Mutating an antibody Fv against a Sphingomonas surface-adhesin protein E-like domain

The target is a surface-adhesin protein E-like domain-containing protein from an unclassified Sphingomonas.

Target sequence: MRTILGLAAIAALSAPLPAAASDWWRVTTNDTSTAYIDIDSLKTDGPWIRAEHTLIYRSPSEQTRVKTVHARVEFNCPKRVSRYRLFRAIDLDGRELHNMTDPDDLAEHPAQKNTIGGDVLDFVCGISRERAVRVANPLTDRP

Starting Fv, numbered sequentially along each chain: VH: QVQLQESGPGLVAPSQSLSITCTVSGFSLTSYIVNWVRQPPGKGLEWLGMIKNNGDTSYNSALKSRLSISKDNSKSQVFLKMNSLHTDDTARYYCARSRFLGMKYWGQGTTLTVSS VL: DIVLTQSPASLSASVGETVTITCRASGNVYEFLAWYQQKQGKSPQLLVYSVSYLADGVPSRFSGSGSGTQYSLKINSLQPEDFGSYYCQHPLGYVYTFGGGTKLEIK

Computed backbone of the complex, before any changes:
Amino acid sequence: MRTILGLAAIAALSAPLPAAASDWWRVTTNDTSTAYIDIDSLKTDGPWIRAEHTLIYRSPSEQTRVKTVHARVEFNCPKRVSRYRLFRAIDLDGRELHNMTDPDDLAEHPAQKNTIGGDVLDFVCGISRERAVRVANPLTDRP
Amino acid sequence: QVQLQESGPGLVAPSQSLSITCTVSGFSLTSYIVNWVRQPPGKGLEWLGMIKNNGDTSYNSALKSRLSISKDNSKSQVFLKMNSLHTDDTARYYCARSRFLGMKYWGQGTTLTVSS
Amino acid sequence: DIVLTQSPASLSASVGETVTITCRASGNVYEFLAWYQQKQGKSPQLLVYSVSYLADGVPSRFSGSGSGTQYSLKINSLQPEDFGSYYCQHPLGYVYTFGGGTKLEIK
């Protein structure tokens, strides 16, 4: 078996920054989409927990084309609301349909029971994680 | 405080070109999408096109051959150009900023009349 | 491109009534749907986004619902300031589209 010497040499200290750590979990799925959270991204900011969130649509149509949403979402656990810091929609071909970063109006959205949003909040807030499954990559996961 | 203000020529002859400027304040054009929307008298809203934060554009499919949208980020200005005007292009023209899957911030609009 | 068909095109109602306006999409818009109100002589105002979220300052008598290709805006207990035109919009994809509009008039 080869040693890890080649990997250490590749990590030469003048190289680009290493990729951010990630720990993706499939949180919930419904008829249209599957929701994922990166646990390594969780960051507390006052009453808010910030997380990287990915939503994958099961059967994008040729008209709407949306396949993937990447979002940075903040969750307020006692209030059961969320708000978006970043929202990016990506089509079937990897083209960006929409990109909103650093919105100047952080509207609060209720995370209702029996919705994707509610299940994601319950996961991030530690209320319910029993059905979540660790995955290597949301883009390649087969739920 | 987010604001958008349209300015244009008001009256233009048929076959000429339209140029309207949207001057924005309270946000950076490198961070948000700006849309152009028109409304003929007594009729509904018609989306004309947008310019994205990165400068990419897209246009109403029926009007694409006559439209051009550009911007100057340093001047906080977005430009709409439309060629080969006809009387059907008489409308109120709005610019509007997208906010989280909707257009919350609208200018007051500027009226264009196409008449000889 | 997504085509949005609103109905009715016009509607007469009295203050205090409840009305529903519908928006049918030519394909699944996956709950990316917004509603706007336009009073005569004014710019459009965002009422609802993502089907059911009220924009800031919108009274709770407004509610949005729907999924797939069928969406509705409901106005409970109409007030005098609610009369005007209403538009749905799909604000995602390569091109954006508006519905044809619904004029809500006082009876």

All structures and binding outcomes described here were computed rather than measured.

The first variant was VH I33R, in CDR-H1, where the isoleucine only grazed target His98 and Asn99. It underperformed the starting design in silico by a wide margin. No reliable binding pose emerged, so the cause is uncertain, but a long, charged side chain may be hard to accommodate here.

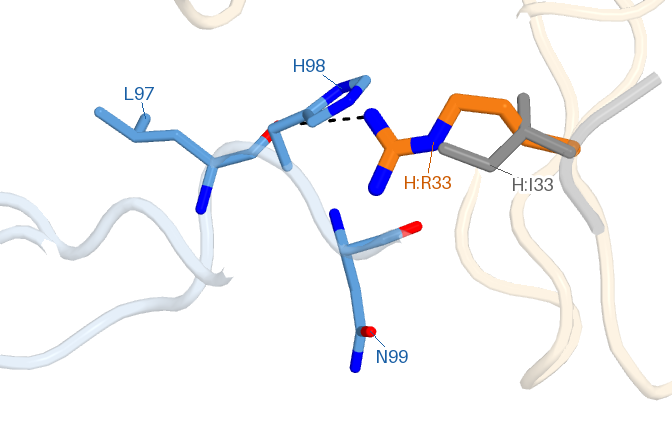
VH I33R near target Leu97, His98 and Asn99, with the old side chain in gray, the new one in orange and target residues in blue. Only one of the repeated predictions is pictured each time, with dashes for its possible hydrogen bonds; the text goes by what most predictions agree on, which may be fewer bonds.

VH K52W replaced a CDR-H2 lysine that hydrogen-bonded to the backbone of target Glu96. Predicted binding was much weaker, and again the complex could not be modelled with confidence. A rigid indole probably cannot reach a backbone carbonyl as the flexible lysine does.

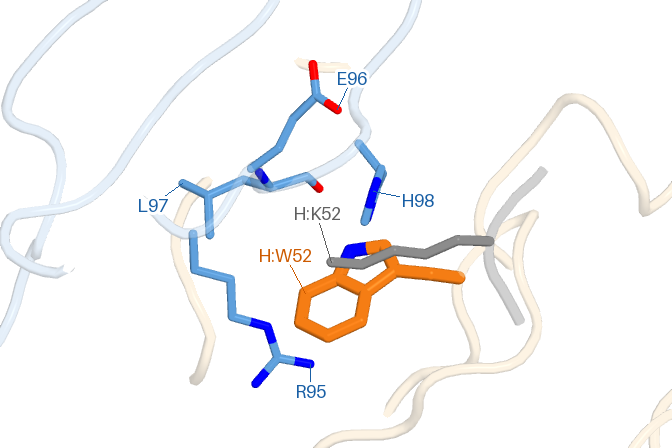
VH K52W with target Arg95, Glu96, Leu97 and His98.

In CDR-L1, VL N28Q lengthened a residue whose backbone hydrogen-bonded to target Thr64. This variant was predicted to bind better and became the baseline, the design on which further mutations were made. The backbone bond remained, and nearby VL Glu31 gained packing and a hydrogen bond with target Tyr57, while VL Tyr30 and Tyr94 each lost a contact. Glutamine added no interaction of its own, so any benefit was probably indirect.

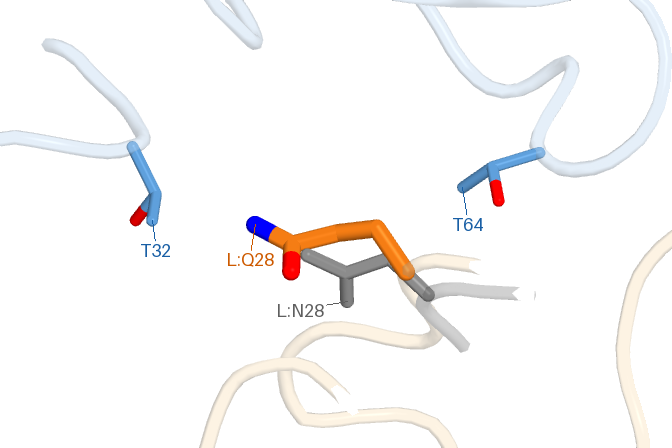
VL N28Q with target Thr32 and Thr64.

VL Y49F removed the hydroxyl from a framework tyrosine that both packed against and hydrogen-bonded to target His109. The mutation was computed to be highly unfavorable. Phenylalanine kept the packing but lost the bond. VL Glu31 also let go of target Tyr57, and VH Tyr32 lost its bond to the backbone of target Asp104. The hydroxyl may therefore help position the Fv as a whole.

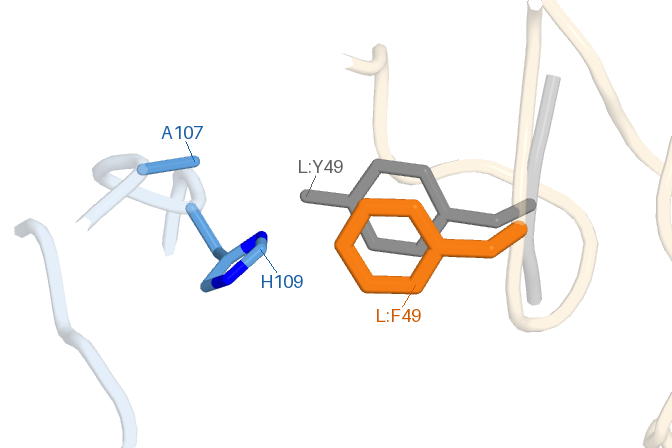
VL Y49F with target Ala107 and His109.

Next came VL Y94M in CDR-L3, where the tyrosine lay against target Arg65 and Leu97 and hydrogen-bonded to target Asp91. Predicted binding was reduced. Methionine retained only the Arg65 contact, suggesting that a flexible hydrophobic chain cannot replace a broad ring tipped with a hydrogen-bond donor.

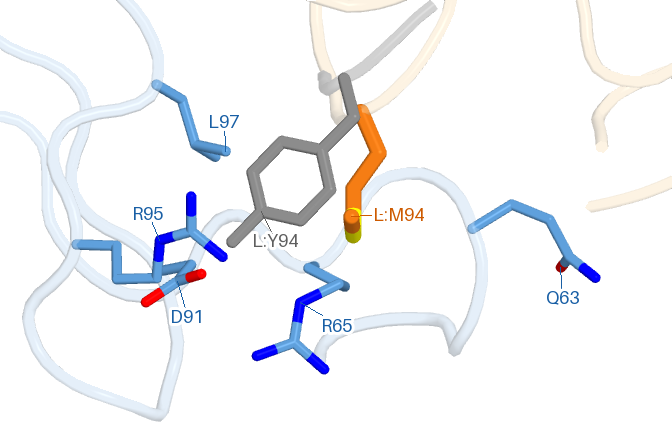
VL Y94M with target Gln63, Arg65, Asp91, Arg95 and Leu97.

VL Y53S shortened a CDR-L2 residue that rested on target His109 and Pro110. The variant was predicted to bind worse. Serine formed a hydrogen bond to His109 but packed against neither residue. Histidine and proline both pair well with aromatic faces, and the new bond apparently did not make up for the missing ring.

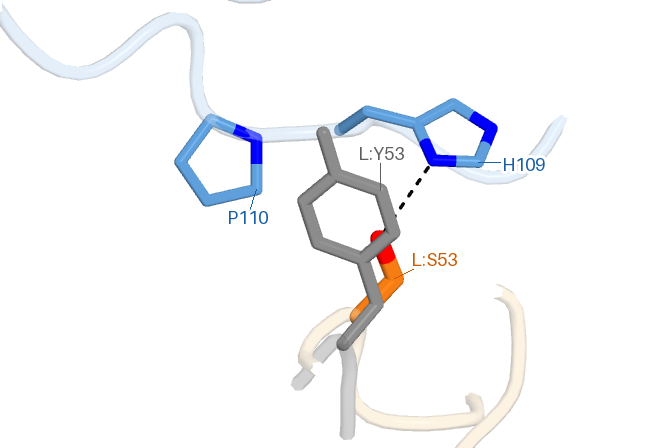
VL Y53S with target His109 and Pro110.

VH F100W enlarged the CDR-H3 ring that sat among target Tyr84, Phe87, Met100 and His109. Predicted binding was essentially unchanged, and the baseline kept phenylalanine. Tryptophan touched the same residues, while VH Lys52 lost its bond to target Glu96. This largely hydrophobic patch seems to accept either ring without rewarding the larger one.

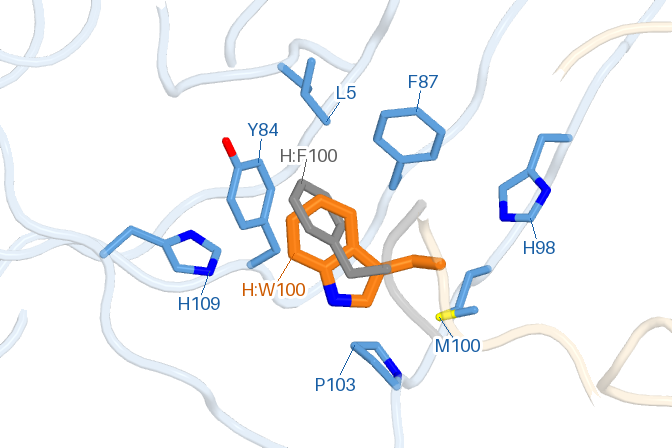
VH F100W with target Tyr84, Phe87, Met100 and His109 among the surrounding residues.

VL F32L changed a CDR-L1 phenylalanine that packed against target Tyr57 and Val66. It fell far short of the baseline in silico. With no dependable pose, the new contacts are unknown. Leucine is also hydrophobic, so the size and flat shape of the ring may be what matters here.

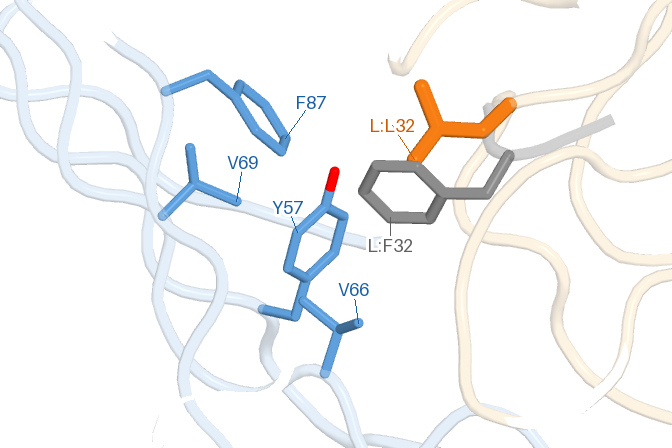
VL F32L with target Tyr57, Val66, Val69 and Phe87.

VH R99H, in CDR-H3, replaced an arginine that packed against target Asp105 and formed a salt bridge with it. Predicted binding was stronger, and the mutation joined VL N28Q in the baseline. Histidine still packed against Asp105, hydrogen-bonded to it, and added packing on target Pro103. The backbone of VL Asp1 also gained a bond to target Gln63. A compact polar ring may fit this loop better than a long charged chain, even at the cost of a salt bridge.

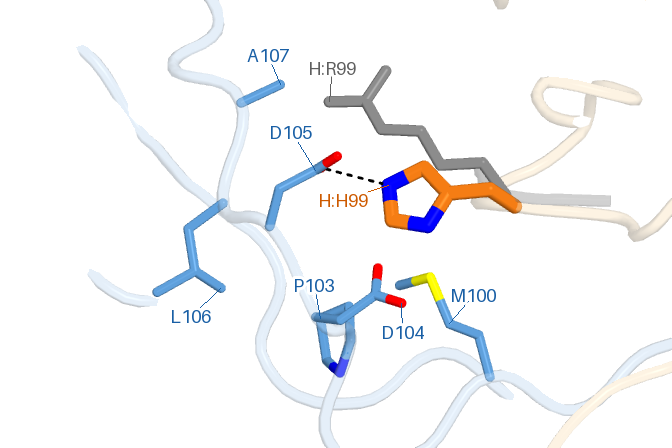
VH R99H with target Met100, Pro103, Asp104 and Asp105 among the nearby residues.

VH I33R was then tested on this baseline, where the isoleucine made only marginal contact with target His98. Once more, it was computed to be strongly unfavorable. This time arginine could be seen packing on His98 and hydrogen-bonding to the backbone of target Leu97. However, VH Lys52 lost its bond to target Glu96, and VL Leu92 lost its packing on target Ala89 and Leu97. Arginine seems to have made its contacts at the expense of its neighbors.

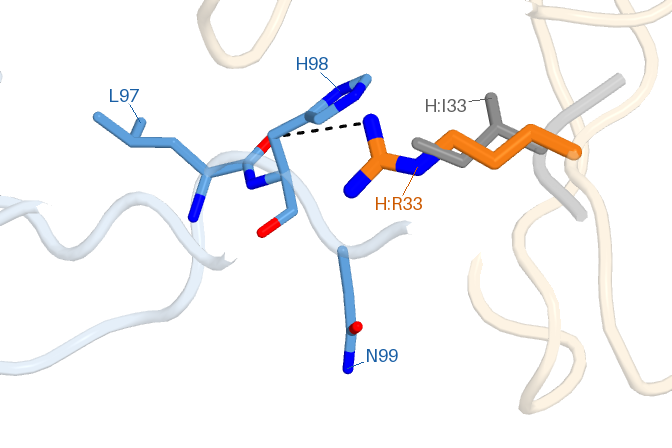
VH I33R with target Leu97, His98 and Asn99.

VL Y49R put a positive charge in place of the tyrosine that packed and hydrogen-bonded with target His109. This variant underperformed in silico. Arginine formed a salt bridge with target Asp105 instead of engaging His109, and VH Phe100 also lost touch with that histidine. The charge pair may have offered partial compensation, since the predicted penalty was smaller than with phenylalanine.

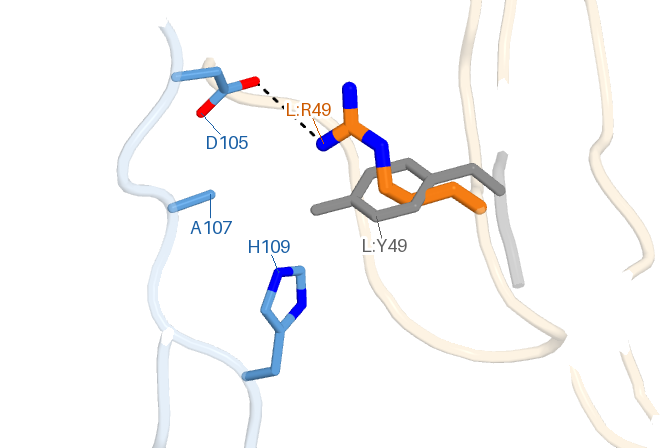
VL Y49R with target Asp105, Ala107 and His109.

VL Q28A trimmed the glutamine, which in this baseline packed on target Thr64 as well as bonding to it through the backbone. Predicted binding stayed about level, and glutamine was retained. Alanine lost the packing but kept the hydrogen bond, as expected for a bond that needs no side chain.

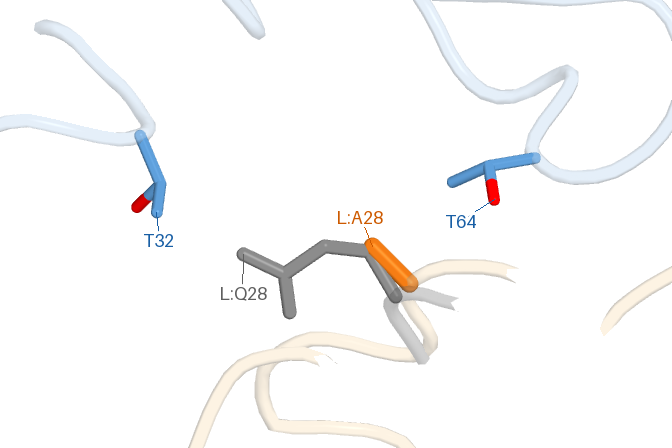
VL Q28A with target Thr32 and Thr64.

In CDR-H2, VH N53Q extended an asparagine that only brushed target Asn99. The variant outperformed the baseline in silico and took its place. Glutamine hydrogen-bonded to the backbone of Asn99, probably because the extra methylene brought its amide within reach. Elsewhere, VL Tyr30 gained a bond to the backbone of target Ser59, while VL Asp1 and Glu31 lost their contacts, suggesting that those were dispensable.

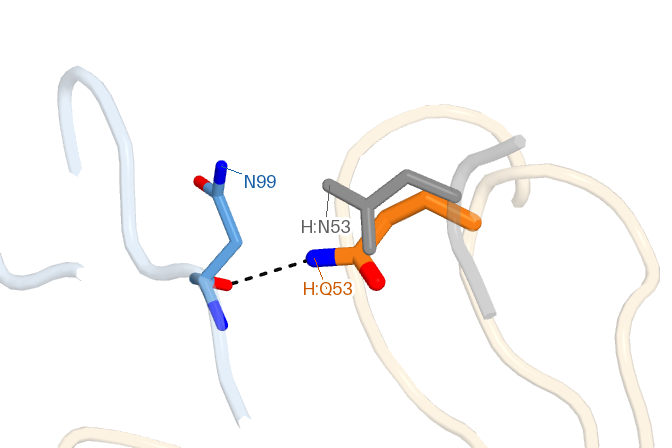
VH N53Q with target Asn99.

VL Y49G removed the entire side chain that had held target His109 through its ring and hydroxyl. The variant was predicted to bind far worse. Glycine made no stable contact with the target, and CDR-H3 rearranged: VH His99 left target Asp105, and VH Leu101 replaced VH Phe100 against His109. The tyrosine may thus support the neighboring loop as well as binding the target.

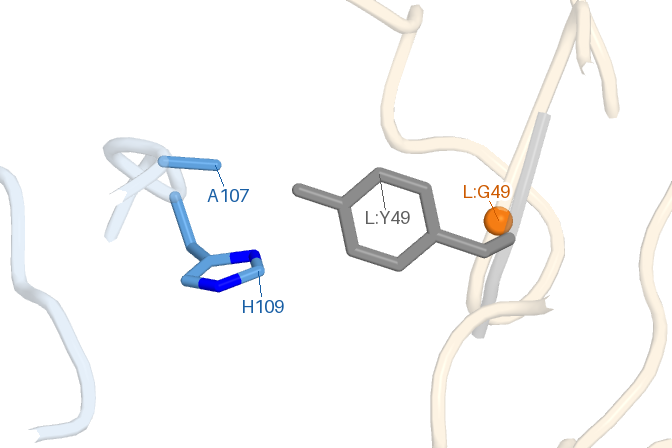
VL Y49G with target Ala107 and His109.

VL Q28N restored the original asparagine at the position whose backbone bonded to target Thr64. Predicted binding hardly changed, so the baseline kept glutamine. The bond persisted and no other contacts shifted. Together with the alanine result, this suggests that the earlier gain from glutamine depended on its context, and the contacts do not fully explain it.

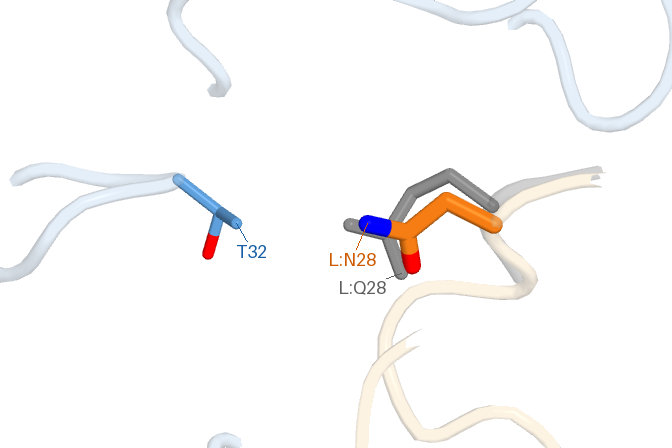
VL Q28N with target Thr32.

VL Y53D placed an acid where the tyrosine covered target His109 and Pro110. Predicted binding was weaker, leaving the baseline as it was. Aspartate still packed on His109 but no longer reached Pro110. As with serine, a short polar side chain appeared to be a poor substitute for the ring.

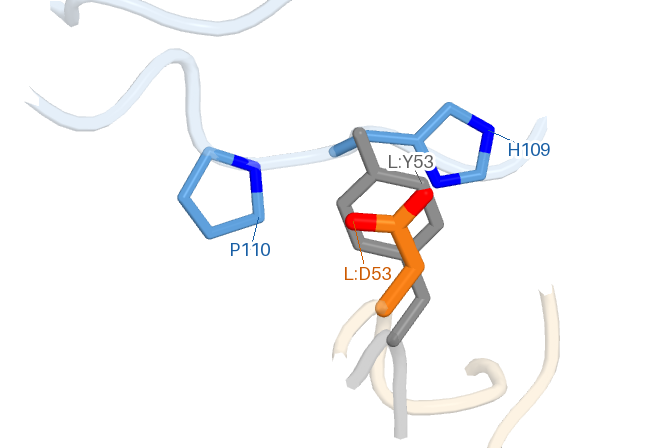
VL Y53D with target His109 and Pro110.

The best design overall carried VL N28Q + VH R99H + VH N53Q. It was predicted to bind far better than the starting Fv, and its interface was modelled with confidence.

Final sequence: VH: QVQLQESGPGLVAPSQSLSITCTVSGFSLTSYIVNWVRQPPGKGLEWLGMIKQNGDTSYNSALKSRLSISKDNSKSQVFLKMNSLHTDDTARYYCARSHFLGMKYWGQGTTLTVSS VL: DIVLTQSPASLSASVGETVTITCRASGQVYEFLAWYQQKQGKSPQLLVYSVSYLADGVPSRFSGSGSGTQYSLKINSLQPEDFGSYYCQHPLGYVYTFGGGTKLEIK

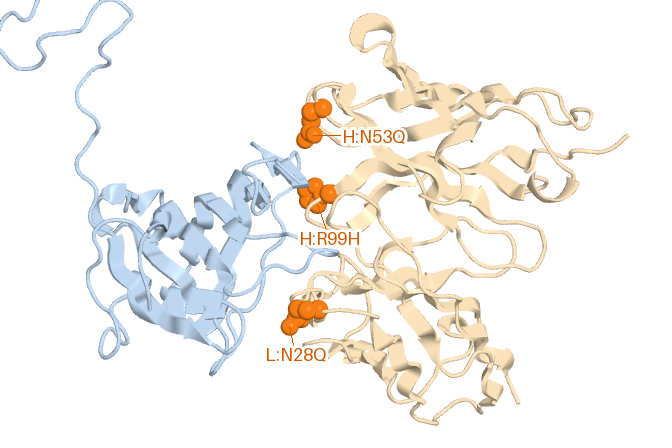
The whole final complex, with the target in pale blue, the Fv in pale orange and the side chains that differ from the start as orange spheres.

The predictions favor a binder that meets this target with aromatic rings at several sites. Target His109 and Pro110 are best served by tyrosines at VL 49 and VL 53, with the hydroxyl especially important at VL 49. VL Tyr94 supplies both a ring for target Arg65 and Leu97 and a donor for target Asp91. VL Phe32 lies against target Tyr57, and either phenylalanine or tryptophan at VH 100 suits the patch around target Tyr84, Phe87 and Met100. VL Tyr30, VL Leu92 and VH Leu101 add packing in the model, although they were never mutated.

Among polar contacts, the predictions favor reach and fit: lysine at VH 52 and glutamine at VH 53 for the backbone of target Glu96 and Asn99, and histidine at VH 99 for target Pro103 and Asp105. The untested VH Arg97 and Lys104 provide salt bridges to target Asp104 and Asp105. VL 28 binds through its backbone and tolerated asparagine, glutamine and alanine.

The changes to avoid, by these predictions, are arginine at VH 33, tryptophan at VH 52, loss of the VL 49 hydroxyl, and non-aromatic replacements at VL 32, 49, 53 or 94. A new hydrogen bond or salt bridge did not pay off when it came at the cost of a well-packed tyrosine or of established contacts nearby.